# An antibody Fv against a DUF3866 family protein

The binder covers a mixed surface on a DUF3866 family protein from Promicromonosporaceae: strands bearing aromatic, aliphatic and basic side chains, a helix with an arginine, and a glycine-rich loop. All structures and binding effects here are computed, not measured.

Target: MITWRTATVVSHAKAWTGAQELNVKLHTPLPGRPDDPHATVRALAYTQLVGTPHPGDHVLLNVSALARGLGTGGYALVVGLGQDSVAGP

Starting Fv: VH: QVQLVQSGAEVRKPGASVKVSCKASGDTFNEGAISWVRQAPGQGLEWMGGIFPLPNKPNYAQAFQGRVTITANESTSTAYMELSSLRSEDTAIYYCARGLEMSYLIIYWGAGTLVTVSS VL: DIQMTQSPSTLSASIGDRVTITCRASEGDDDEFAWYQQKPGKAPKLLIYKASTLQSGAPSRFSGSGSGTDFTLTISSLQPDDFATYYCQQEDAIHATFGGGTKLEIK

Numbering is sequential along each chain, not by an antibody scheme. Binder residues are labelled heavy or light; the rest belong to the target. Each design mutates the reference, meaning the best design so far.

Design 1. Summary for heavy S103P with light Y49D: a neutral change in predicted binding. Heavy position 103, in CDR-H3, only grazes the target with either residue. Light Tyr49, in the framework, rests on Thr72, which the shorter aspartate hardly reaches. Backbone hydrogen bonds to Arg68 go, perhaps offset by new contacts with Met1 and Ile2. Neither mutation is kept.

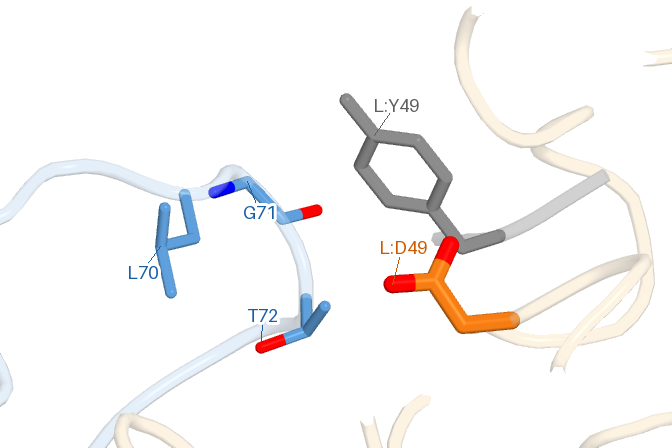
Light Y49D near Leu70, Gly71 and Thr72, with the old side chain gray, the new one orange and target residues blue. Only one of the repeated predictions is pictured each time, with dashes for its possible hydrogen bonds; the text counts only contacts that most of the models share.

Design 2. What light E32S does, basically, is leave predicted binding as it was. This CDR-L1 position loses its salt bridge to Arg42, but light Asp29 forms one instead, which may make the glutamate dispensable. The reference stays.

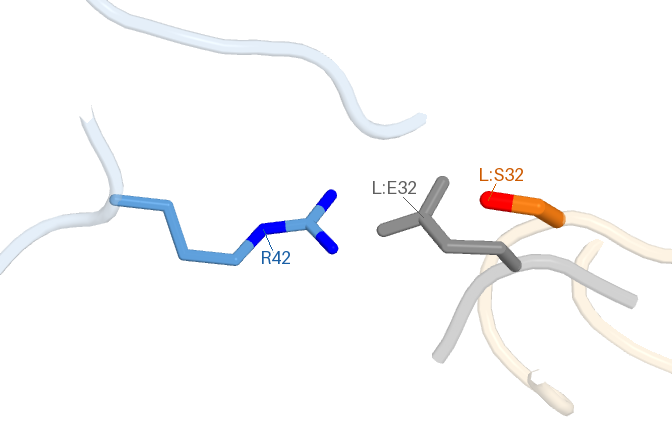
Light E32S beside Arg42.

Design 3. Heavy K57I with light A93V, compared with the reference, is predicted to preserve affinity. In CDR-H2, isoleucine keeps the lysine's contact with Tyr46 and adds Leu49. In CDR-L3, valine sits against Trp16, Leu44 and Tyr75 as alanine did. Backbone hydrogen bonds to Tyr75 are lost, possibly cancelling any gain, and neither mutation is kept.

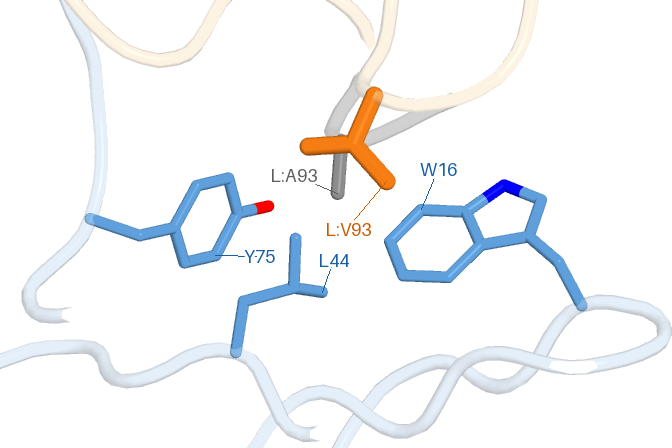
Light A93V among Trp16, Leu44 and Tyr75.

Design 4. Summary for heavy K57L: no real change in predicted binding. Leucine also reaches both Tyr46 and Leu49, while heavy Pro55 loses touch with Tyr46. The lysine's charge seems unnecessary, yet a nonpolar replacement earns nothing overall. The reference stands.

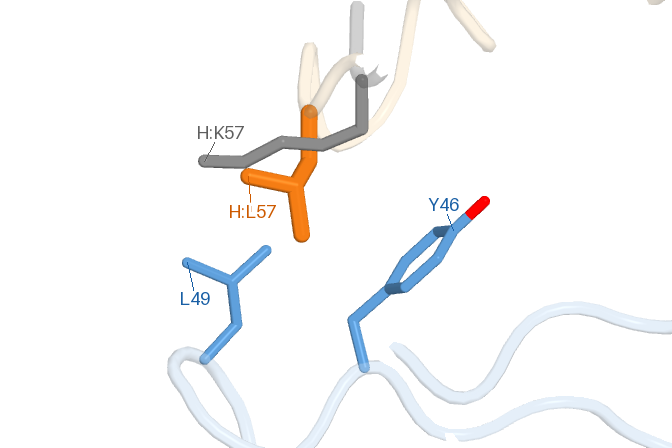
Heavy K57L beside Tyr46 and Leu49.

Design 5. What heavy M102F does is leave predicted affinity about level. Phenylalanine keeps this CDR-H3 residue's contacts with Tyr75 and Leu77 and adds Ala65. The main-chain hydrogen bond with Tyr75 also survives, so the site appears to accept different hydrophobic shapes. Methionine stays.

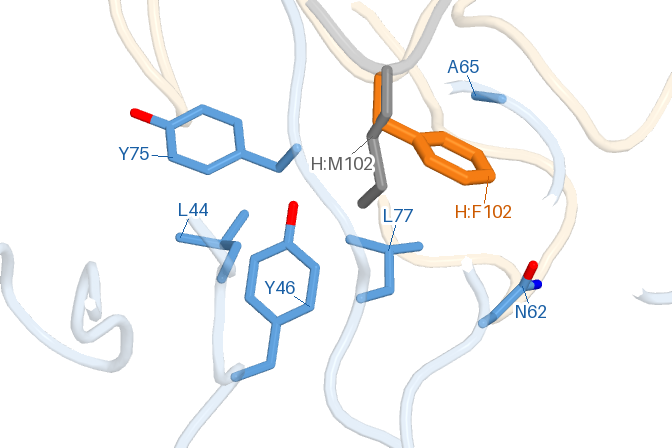
Heavy M102F with Ala65, Tyr75, Leu77 and their neighbours.

Design 6. Heavy E31M with heavy P55F is predicted to reduce affinity relative to the reference. Heavy Glu31, in CDR-H1, forms a salt bridge with Arg68, and heavy Pro55, in CDR-H2, nestles against Tyr46, Leu49 and Leu77. The mutant cannot be placed reliably. Lost charge pairing or crowding by the ring could be responsible, and both mutations are dropped.

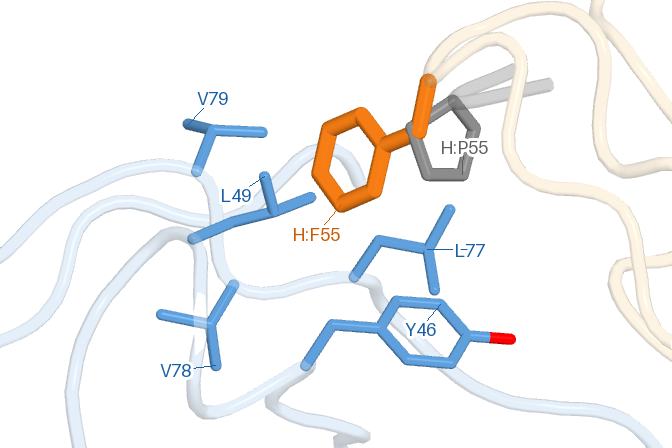
Heavy P55F near Tyr46, Leu49 and Leu77.

Design 7. Summary for heavy E101R with light A93M: a predicted setback. Heavy Glu101, in CDR-H3, hydrogen-bonds to Thr72 and the backbone of the glycine-rich loop. Arginine cannot accept such bonds, and methionine may overfill the space that light Ala93 occupies. With no trustworthy model of the complex, both remain guesses. The reference is unchanged.

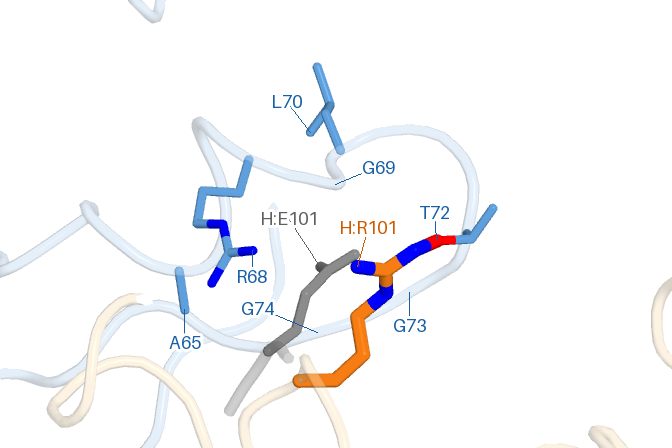
Heavy E101R by Arg68, Leu70, Thr72 and Gly73.

Design 8. What heavy E31D and heavy M102L do together is boost predicted binding. The shorter aspartate keeps the Arg68 salt bridge and adds contact with Ala65. Leucine retains the main-chain bond with Tyr75, though it loses methionine's packing, and heavy Phe52 now meets Leu44. The pair may let the loops seat better, but neither can be credited alone. This becomes the reference.

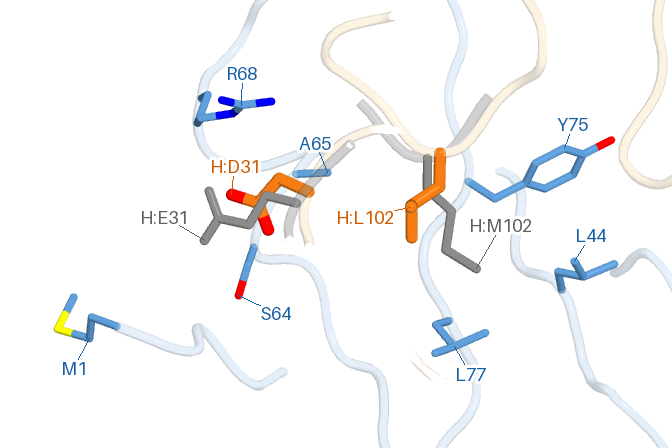
Heavy E31D and M102L with Leu44, Ser64, Ala65, Arg68, Tyr75 and Leu77.

Design 9. Heavy L100Q with light I94W, compared with the reference, is predicted to reduce affinity sharply. Heavy Leu100, in CDR-H3, offers a nonpolar surface to Leu70, and light Ile94, in CDR-L3, leans on Trp16. No convincing bound arrangement emerges. Glutamine may be too polar or tryptophan too bulky, and both are discarded.

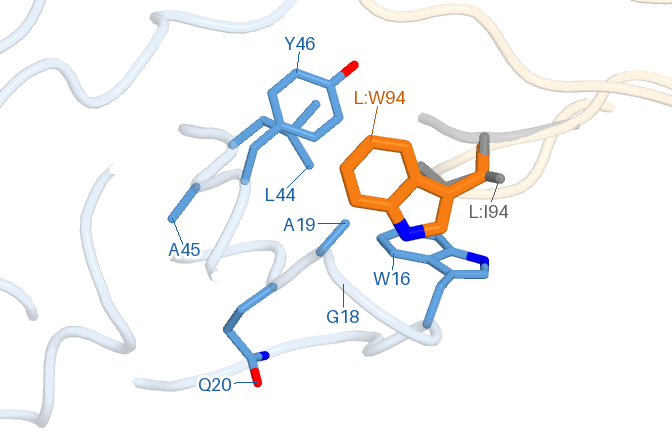
Light I94W, laid onto the earlier design's pose, near Trp16, Ala19 and Leu44.

Design 10. Summary for heavy S103W: a large predicted setback. The serine just brushes Thr72, Gly73 and Gly74, and with tryptophan the binding geometry becomes uncertain. Since proline was tolerated in design 1, the likely problem is size: a residue with little contact may still have little room. Serine stays.

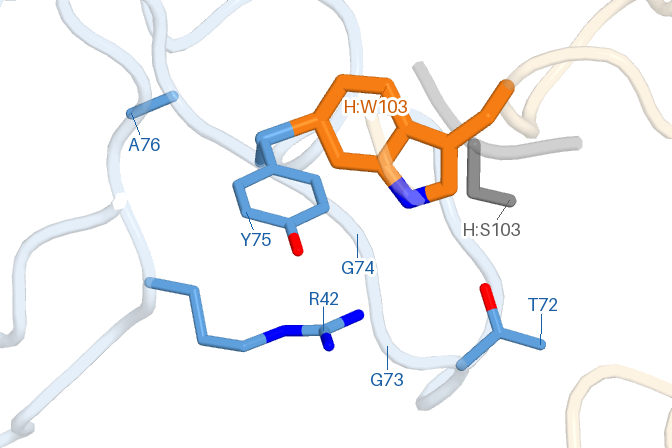
Heavy S103W beside Thr72, Gly73, Gly74 and Tyr75.

Design 11. What light Y49E does is cut predicted binding severely. The tyrosine that lies against Thr72 is gone, and the Fv finds no dependable placement. Aspartate was tolerated in design 1, albeit with a second mutation and an earlier reference, so neither ring loss nor negative charge is a sufficient explanation. Tyrosine stays.

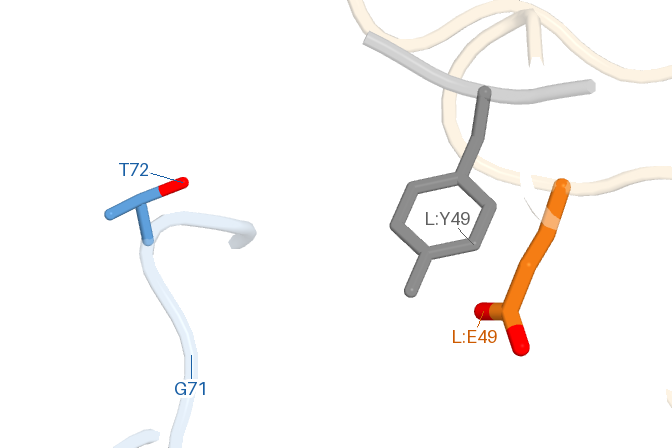
Light Y49E near Gly71 and Thr72.

Design 12. Light E32F, compared with the reference, is predicted to enhance affinity. The salt bridge to Arg42 gives way to a ring lying against Arg42, Gly74 and Tyr75. Aromatic faces suit both arginine's flat charged group and the exposed backbone at a glycine, which plausibly explains the gain. Light Glu27 also pairs with Lys14, while a few heavy-chain contacts shift. This is the new reference.

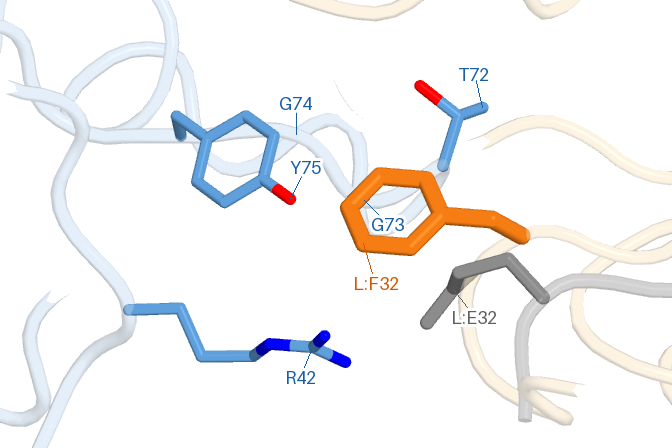
Light E32F with Arg42, Gly74 and Tyr75.

Design 13. Summary for heavy L100H: a setback in predicted binding. Histidine still touches Leu70 and makes a backbone hydrogen bond to Arg68, but heavy Glu101 loses its contact with Leu70. The contacts do not clearly explain the decline; a polar ring may simply be a poorer partner for Leu70. Leucine is retained.

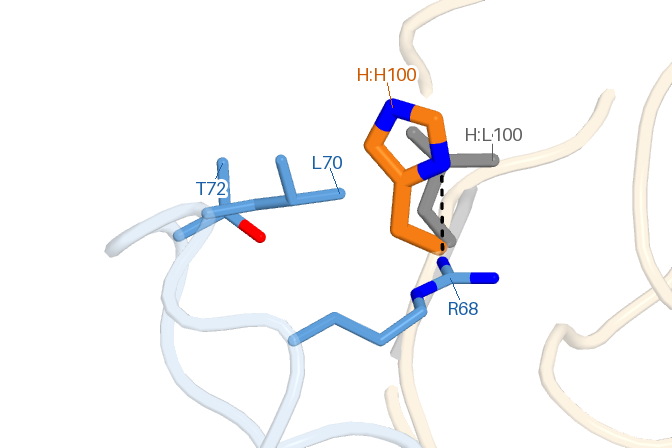
Heavy L100H near Arg68, Leu70 and Thr72.

Design 14. What heavy E101Q and light F32V do is greatly weaken predicted binding. Glutamine removes the charge that engages the loop at Thr72 and Gly73, and valine removes the flat ring against Arg42, Gly74 and Tyr75. The complex cannot be modelled with confidence, and either loss could be the cause. Neither mutation is kept.

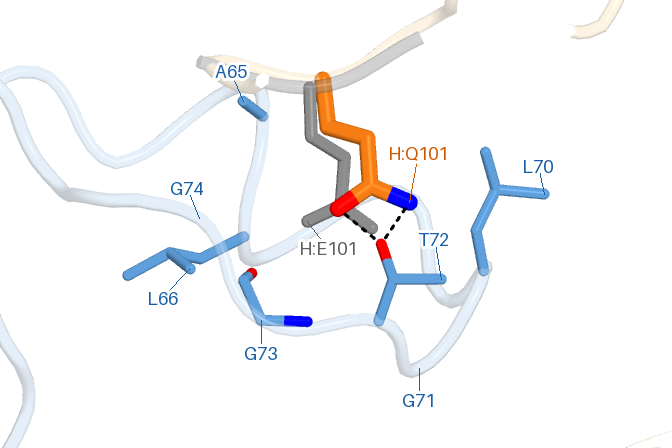
Heavy E101Q beside Ala65, Leu70, Thr72 and Gly73.

Design 15. Heavy K57F with light A93R is predicted to bind far less well than the reference. Heavy Lys57 lies against Tyr46, and light Ala93 is tucked among Trp16, Leu44 and Tyr75. No reliable pose results. A long, charged arginine seems ill suited to that nonpolar nook, though the phenylalanine may contribute. The reference holds.

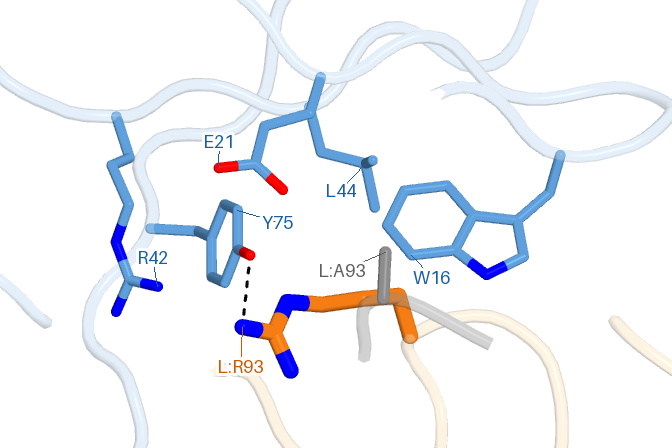
Light A93R near Trp16, Arg42, Leu44 and Tyr75.

Design 16. Summary for heavy P53L with light I94M: a large predicted improvement. Heavy position 53, in CDR-H2, makes no lasting target contact before or after, and methionine meets Trp16 as isoleucine did. The gains lie elsewhere: heavy Leu54 reaches Leu77 and heavy Leu102 reaches Leu44, although contacts with Ala65 lapse. Removing proline may let CDR-H2 settle differently, but the two mutations cannot be separated. Both enter the reference.

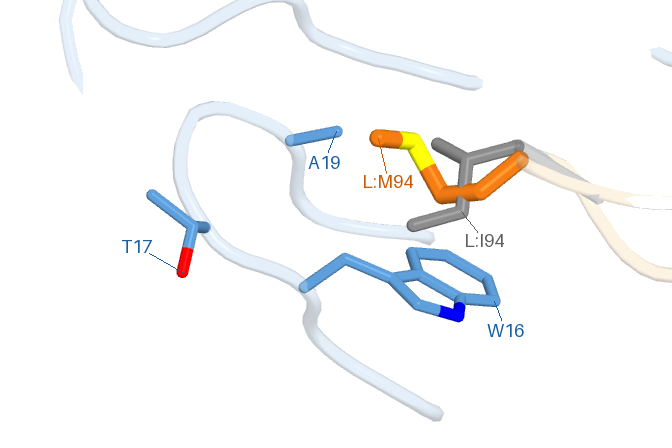
Light I94M by Trp16, Thr17 and Ala19.

Design 17. What light F32N does is reduce predicted binding steeply. Asparagine hydrogen-bonds to Arg42 but gives up the ring's packing against Arg42, Gly74 and Tyr75, and light Asp92 loses its hydrogen bond to Trp16. A single polar link apparently cannot replace broad aromatic contact. Phenylalanine stays.

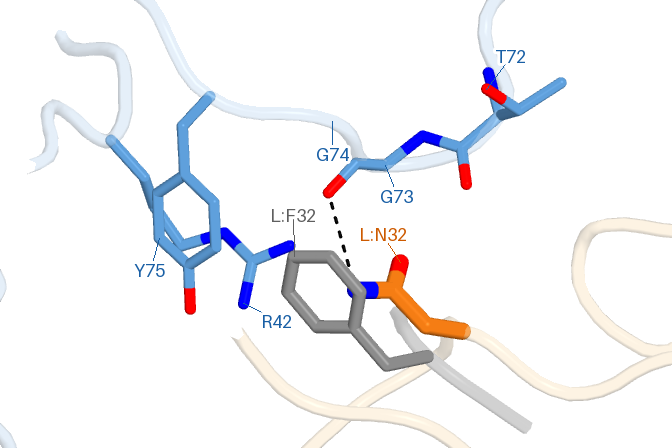
Light F32N with Arg42, Gly74 and Tyr75.

The best design overall is design 16, which carries heavy E31D, P53L and M102L with light E32F and I94M. Its interface is modelled with confidence, and it is predicted to bind far better than the starting Fv.

Final Fv: VH: QVQLVQSGAEVRKPGASVKVSCKASGDTFNDGAISWVRQAPGQGLEWMGGIFLLPNKPNYAQAFQGRVTITANESTSTAYMELSSLRSEDTAIYYCARGLELSYLIIYWGAGTLVTVSS VL: DIQMTQSPSTLSASIGDRVTITCRASEGDDDFFAWYQQKPGKAPKLLIYKASTLQSGAPSRFSGSGSGTDFTLTISSLQPDDFATYYCQQEDAMHATFGGGTKLEIK

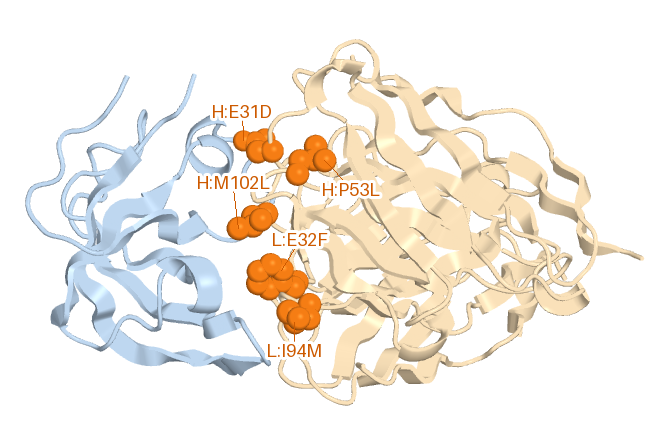
The whole final complex, with the target pale blue, the binder pale orange and side chains that differ from the start as orange spheres.

For this target, the predictions favor acidic partners for the basic residues: heavy Asp31 for Arg68, light Glu27 and Asp92 for Lys14, and light Asp29 and Asp31 for Arg42. At light position 32 they favor an aromatic ring spanning Arg42, Gly74 and Tyr75, the only gain traced to a single mutation. Along the glycine-rich loop, they favor keeping heavy Leu100 on Leu70, with heavy Glu101 and light Tyr49 at Thr72.

The nonpolar patches appear to want moderate-sized hydrophobic residues: heavy Leu54 and Pro55 around Leu77, heavy Leu102 against Leu44, Tyr75 and Leu77, and light Ala93 and Met94 at Trp16. Leucine at heavy 53 belongs with this set, though any effect is probably indirect.

The predictions argue against tryptophan at heavy 103, histidine at heavy 100, glutamate at light 49 and asparagine at light 32. More tentatively, since these changes came only in pairs, they discourage removing the acids at heavy 31 and 101, long side chains at light 93, and large rings at heavy 55, heavy 57 or light 94.